# Mutating an antibody Fv against an HPt domain-containing protein

The surface this Fv covered was mostly helical, with acidic side chains along one stretch, several arginines nearby, and a patch of glycines and aromatic rings. It belonged to an HPt domain-containing protein from Planctomycetota.

Target sequence: MEFNINPNHQQQPTNRLVSTYSGDPEIHDLVVEFVREMPHRVRLANEAFMRGDRLRLQFWAHQMHGGAGGYGFLEISKKAAILEKTISTNQPLENIFQALLVVTNLCERASAN

Starting Fv: VH: EVQLVESGGGLVQPKGSLKLSCAASGFTFSIYIMNWVRQAPGKGLEWVARIQNKPFDYVTYYADSVKDRFTISRDDSQSMLYLQMNNLKTEDTAMYYCVRQGKQYWGQGTSVTVSS VL: DIQMTQSPASLSASVGETVTITCRASGNIRNFLAWFQQKQGKSPQLLVYNANNLKDGVPSRFSGSGSGTQYSLKINSLQPEDFGSYYCQHKEMERATFGGGTKLEIK

The predicted pose of the binder on its target:
């Protein structure tokens, strides 16, 4: 199996994934902070995958499942749950990588507005 | 109006314990990430601890200087933040502030003095 | 872990002057930086968030700038009420870090 360092240096955020809470003035500031942390969160997930650190990647997926859902990013939450299950059921590394790409692509499209 | 009111500070001997409280009002406490920050007399600000909200499983983080001695906790039903401080040292002497993350609000602080 | 180095540690200036306080991060913090003012005996007050956004109610003579690893707070036309201590803060998911502070004294 070949591993590539994050093969997609080009960001193509052409269709934004908007929080279901984008219009809530009380929670909006928290959504903004969550979205601003997203590049860092993606970097951590990719680093964990590249190191073979399955426990850290599983923990990351678990946190995205809860946290993204809580901030109104239901599709990110759903795909993070799939990634978490892919890891916990010990599926092949290629399956884990494909599930990770789905989550991280959605994460890069996240928007507070 | 957002208010954060700390209490529970006082004079305590080294190796003693103390529990600080912070009563929150004027906002939906349960959705916010909460922090403790301290300031020793005449010194700068030092972040102490953070506690996440429910979607992030209330995960806690601590400064290295207090790890394994301090425990941050919260009670969302009562809008309360806590800091349990064990095995206190003289260097823990400080004003302790309750701080809301996001659009930050700071309480007035509660004073802790650790002295023989 | 990101280290924050704030300078100068102290600064004296006259009313009407312009001063600049800087914060240098040990790594790229992507504008996740805030500036606070603390007057003696009071809790800190937020001035600037996200490097360059002025909090509502803060006088326009305050401004934040910078990117990457270097950030600045500029105070134009100093007023007597501007003396006190200033702190930068970087927040990450797992921790927060303050700069060492700058004491601003008015001549």
């Amino acid at each position: 199996m070949e591993f590539n360092i994050n093969p997609n240096h080009q960001q193509q955020p052409t269709n934004r994934l908007v929080s279901t809470y984008s219009g809530d003035p009380e929670i909006h500031d928290l959504v903004v902070e969550f979205v601003r942390e997203m590049p860092h969160r993606v970097r951590l997930a990719n680093e964990a995958f590249m190191r073979g650190d399955r426990l850290r990647l599983q923990f990351w997926a678990h946190q995205m499942h809860g946290g993204a859902g809580g901030y109104g990013f239901l599709e990110i939450s759903k795909k993070a749950a799939i990634l978490e299950k892919t890891i916990s059921t010990n599926q092949p590394l290629e399956n884990i990588f494909q599930a990770l790409l789905v989550v991280t692509n959605l994460c890069e499209r996240a928007s507070a507005n | 109006e957002v208010q954060l009111v700390e209490s529970g500070g006082g004079l305590v001997q080294p190796k003693g314990s103390l529990k600080l409280s912070c009563a929150a009002s004027g906002f939906t406490f349960s959705i916010y990430i909460m922090n403790w920050v301290r300031q020793a007399p005449g010194k700068g600000l030092e972040w102490v601890a953070r506690i996440q909200n429910k979607p992030f499983d209330y995960v806690t983080y601590y400064a290295d200087s207090v790890k394994d001695r301090f425990t941050i906790s919260r009670d969302d039903s009562q809008s309360m933040l806590y800091l349990q401080m064990n095995n206190l040292k003289t260097e823990d002497t400080a004003m302790y502030y309750c701080v809301r993350q996001g659009k930050q609000y700071w309480g007035q602080g509660t004073s802790v003095t650790v002295s023989s | 872990d990101i280290q924050m180095t704030q300078s100068p540690a102290s600064l004296s200036a006259s009313v009407g002057e312009t001063v600049t306080i800087t914060c240098r991060a040990s790594g790229n913090i992507r504008n996740f930086l805030a500036w606070f003012q603390q007057k003696q005996g009071k809790s800190p007050q937020l001035l600037v968030y996200n490097a360059n956004n002025l909090k509502d109610g803060v006088p326009s003579r305050f401004s934040g700038s910078g990117s990457g690893t270097q950030y600045s707070l500029k105070i134009n036309s100093l007023q007597p009420e501007d003396f006190g201590s200033y702190y930068c803060q970087h927040k990450e998911m797992e921790r927060a870090t303050f700069g060492g502070g700058t004491k601003l004294e008015i001549k």

All structures were modelled, and each verdict on binding is a prediction drawn from the modelled interface, not a measurement. HC and LC mark the binder's heavy and light chains, each numbered sequentially; residues without a chain label belong to the target. Each variant was compared with the parent, the best design up to that point.

## LC Arg30Met

LC Arg30Met, in CDR-L1, was predicted to impair binding. The arginine had sat close to target Arg43, so removing its charge might have looked helpful. The methionine variant could not be modelled in a reliable pose, however, which left the cause unclear. LC Arg30 stayed.

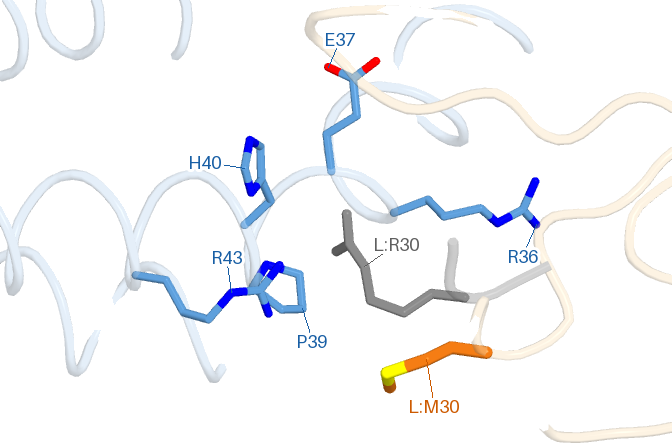
LC Arg30Met near target Arg36, Glu37, His40 and Arg43, with the old side chain gray, the new one orange and target residues blue. In every panel, a dashed line is a polar contact in that particular model; the text counts only contacts that most of the models share.

## HC Phe56Asp

HC Phe56Asp scored far below the parent. This CDR-H2 ring had rested against target Phe34, Arg41, Gly67 and Tyr71. The variant's pose was too uncertain to read, but a small, charged carboxylate was probably a poor substitute on such an aromatic patch. The phenylalanine was retained.

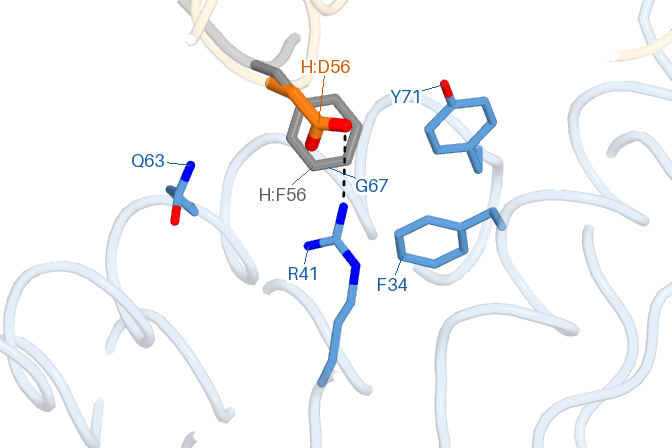
HC Phe56Asp with target Phe34, Arg41, Gln63, Gly67 and Tyr71.

## LC Asn31Gln

LC Asn31Gln left predicted binding about the same and was not kept. The CDR-L1 asparagine had only grazed target Arg36, and the longer glutamine found no consistent partner.

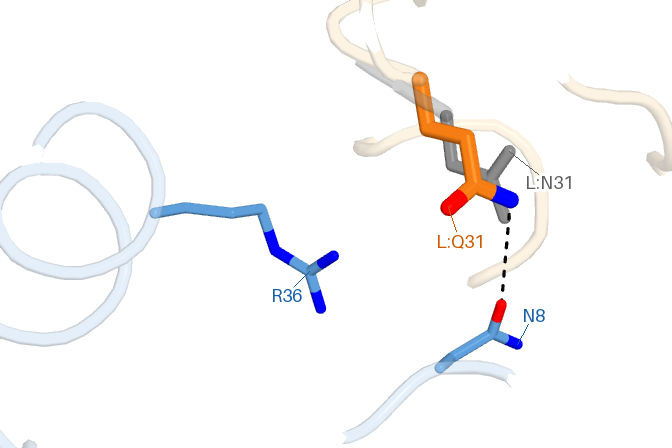
LC Asn31Gln with target Asn8 and Arg36.

## HC Ile33Phe

The predicted effect of HC Ile33Phe was positive, and this variant became the parent. Old and new side chains at this CDR-H1 position both just brushed target Tyr71, while HC Phe56 lost its packing against Arg41. The contacts did not explain the gain.

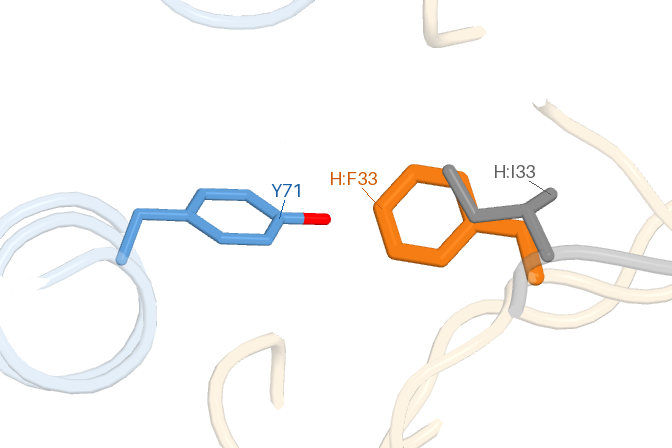
HC Ile33Phe beside target Tyr71.

## HC Thr28Arg

HC Thr28Arg scored far above the parent and was carried forward. The CDR-H1 threonine had hydrogen-bonded to target Glu26, including through its backbone. Arginine preserved the backbone bond, formed salt bridges with Asp24 and Glu26, and lay against Glu26 and Ile27. HC Tyr32 also gained a hydrogen bond and packing with Glu26. A long, positive side chain seemed well matched to this acidic spot, where a target loop met a helix.

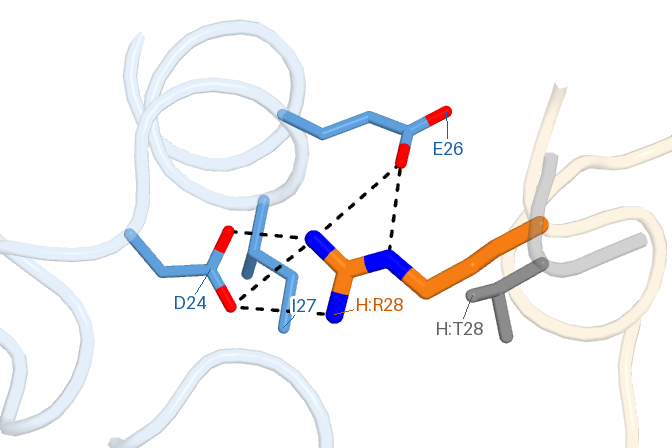
HC Thr28Arg with target Asp24, Glu26 and Ile27.

## HC Pro55Tyr

HC Pro55Tyr scored level with the parent, so proline stayed in CDR-H2. Both residues made a backbone-to-backbone hydrogen bond with target Gly67 and packed against Gly70. Tyrosine also reached Tyr71, and HC Asn53 regained a hydrogen bond to that residue, without any net predicted benefit.

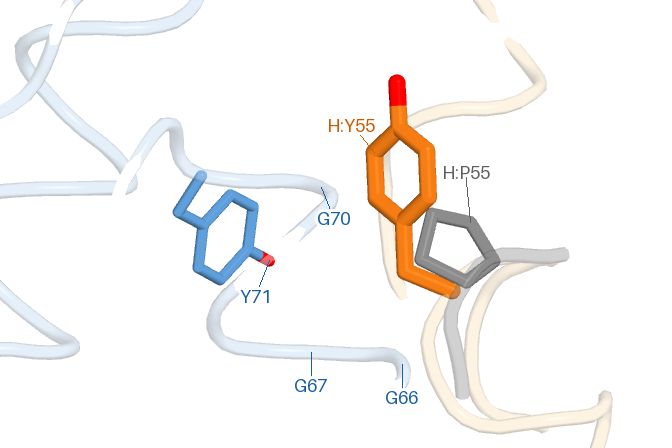
HC Pro55Tyr with target Gly66, Gly67, Gly70 and Tyr71.

## HC Gly102Thr

HC Gly102Thr was predicted to improve binding and joined the two earlier HC mutations in the parent. The CDR-H3 glycine had hardly reached target Leu30. Threonine packed against Leu30 and Glu33 and hydrogen-bonded to Glu33, although HC Arg28 lost its contact with Ile27. With both a methyl and a hydroxyl group, it plausibly suited a gap bordered by greasy and acidic side chains.

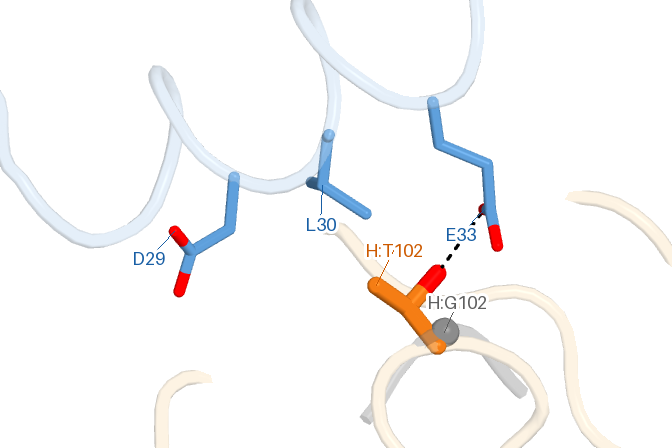
HC Gly102Thr with target Asp29, Leu30 and Glu33.

## LC Arg30Asp

For LC Arg30Asp the predicted effect was neutral, and it was not adopted. In this parent the arginine packed against target Arg43 despite their like charges. Aspartate made a salt bridge there instead, and both it and LC Asn31 formed backbone hydrogen bonds to Arg36. Together with the methionine result, this suggested that the like-charge pairing had cost little overall.

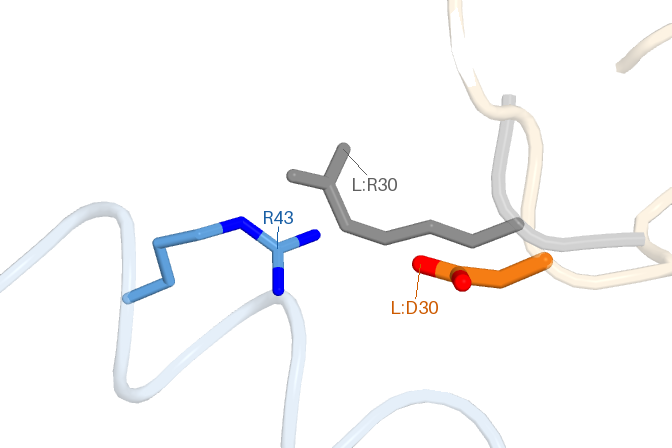
LC Arg30Asp beside target Arg43.

## HC Tyr32Ile

HC Tyr32Ile scored below the parent and was discarded. The CDR-H1 tyrosine had hydrogen-bonded to target Glu26 and packed against Glu26 and Leu30; isoleucine held only the Leu30 contact. Elsewhere, HC Thr102 lost its hydrogen bond to Glu33, LC Lys91 its salt bridge with Glu33, and HC Lys103 its packing on Asp29. The tyrosine may therefore have helped seat the Fv along the whole acidic stretch.

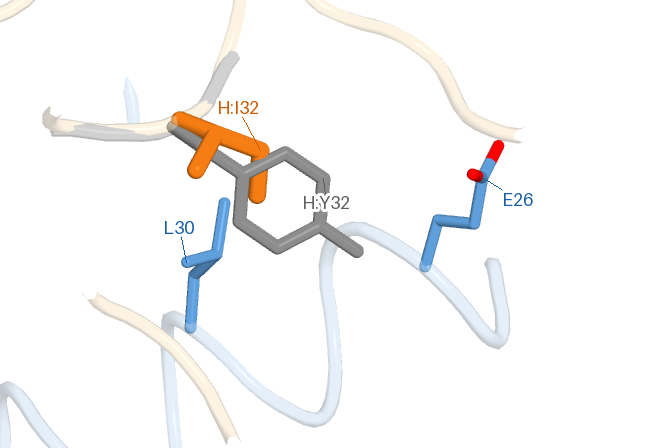
HC Tyr32Ile with target Glu26 and Leu30.

## LC Phe32Glu

LC Phe32Glu made no appreciable difference to predicted binding, and the parent stood. The CDR-L1 ring had lain across target Arg36, Glu37 and His40. Glutamate traded that packing for a salt bridge with Arg36, apparently an even exchange.

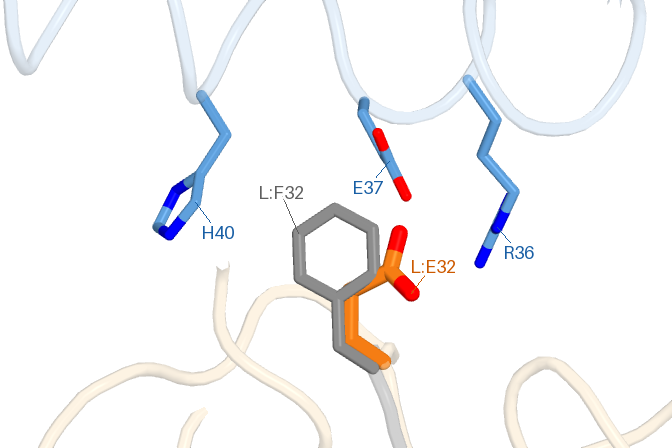
LC Phe32Glu with target Arg36, Glu37 and His40.

## LC Met93Thr

LC Met93Thr scored about the same as the parent and was left out. The CDR-L3 methionine had leaned on target Arg41, whereas the shorter threonine made no lasting contact. That packing probably contributed little.

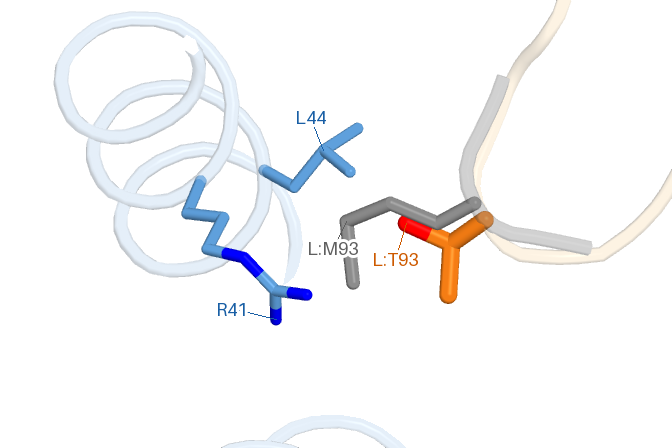
LC Met93Thr with target Arg41 and Leu44.

## HC Asp57Gly

Predicted binding was essentially unchanged by HC Asp57Gly, which was not kept. Removing this CDR-H2 side chain cost a hydrogen bond to target His62, while HC Phe56 picked up a backbone hydrogen bond to Gln63. Either the lost bond mattered little or the new one offset it.

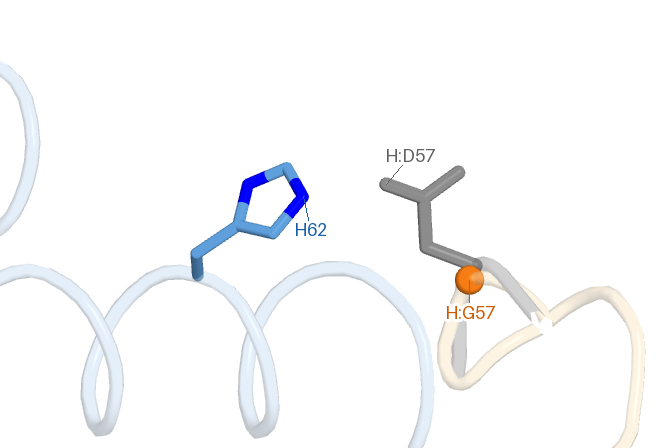
HC Asp57Gly beside target His62.

## HC Pro55Ala

HC Pro55Ala tied roughly with the parent, which kept its proline. Alanine only skimmed target Gly66, Gly67 and Gly70, giving up the backbone bond to Gly67 and the packing on Gly70. Since tyrosine had also been neutral, this position appeared tolerant of side-chain size.

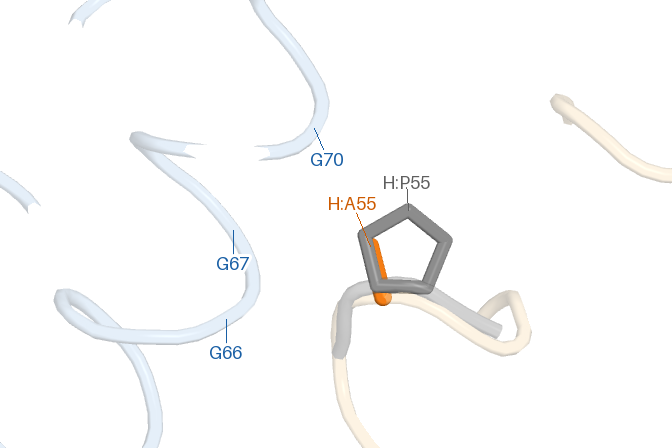
HC Pro55Ala with target Gly66, Gly67 and Gly70.

## LC Phe32Asn

The predicted effect of LC Phe32Asn was negligible, so phenylalanine remained. Asparagine replaced the ring's packing with hydrogen bonds to target Arg36 and Glu37. LC Arg30 meanwhile stopped packing on Arg43 and gained a backbone bond to Arg36, a salt bridge with Glu37 and contact with His40. As with glutamate, polar contacts seemed to stand in for the ring without surpassing it.

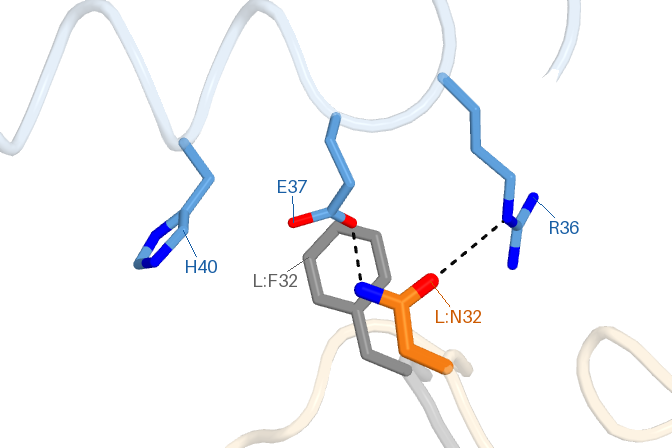
LC Phe32Asn with target Arg36, Glu37 and His40.

## HC Ile31Lys

HC Ile31Lys was predicted to impair binding and was dropped. The CDR-H1 isoleucine had packed against target Glu26 and Leu30; lysine contacted Ile27 instead and formed no salt bridge. HC Gln52 lost its hydrogen bond to Gln63, though HC Phe56 and LC Asn31 gained backbone bonds to Gln63 and Arg36, respectively. Nonpolar packing on Leu30 probably mattered more here than added positive charge.

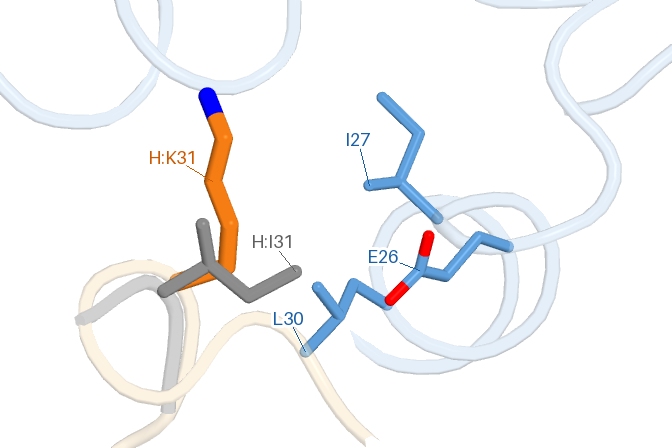
HC Ile31Lys with target Glu26, Ile27 and Leu30.

## The resulting design

The best design carried HC Thr28Arg, HC Ile33Phe and HC Gly102Thr, with the LC unchanged. It scored far above the starting Fv, and its interface was modelled with confidence.

Final Fv: VH: EVQLVESGGGLVQPKGSLKLSCAASGFRFSIYFMNWVRQAPGKGLEWVARIQNKPFDYVTYYADSVKDRFTISRDDSQSMLYLQMNNLKTEDTAMYYCVRQTKQYWGQGTSVTVSS VL: DIQMTQSPASLSASVGETVTITCRASGNIRNFLAWFQQKQGKSPQLLVYNANNLKDGVPSRFSGSGSGTQYSLKINSLQPEDFGSYYCQHKEMERATFGGGTKLEIK

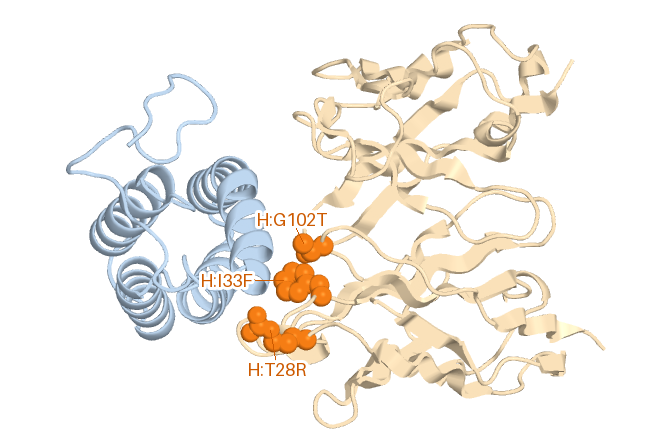
The whole final complex, with the target pale blue, the binder pale orange and side chains that differ from the start as orange spheres.

## What this target wants from a binder

Along the acidic stretch from target Asp24 to Glu33, the predictions favored well-placed charge combined with packing. That meant arginine at HC 28 for Asp24 and Glu26, nonpolar isoleucine at HC 31 and hydrogen-bonding tyrosine at HC 32 over Glu26 and Leu30, and a small hydroxyl-bearing threonine at HC 102 for Leu30 and Glu33. HC Lys103 and LC Lys91 added salt bridges to Asp29 and Glu33, though neither was varied.

Around target Phe34, Gly67 and Tyr71, the predictions favored keeping the aromatic ring at HC 56. They also preferred phenylalanine at HC 33, for reasons the contacts did not reveal.

HC 55, HC 57 and LC 31, 32 and 93 tolerated the substitutions tried, and new salt bridges to target Arg36 or Arg43 brought no predicted gain. The changes to avoid, by these predictions, were aspartate at HC 56 above all, then lysine at HC 31, isoleucine at HC 32 and methionine at LC 30.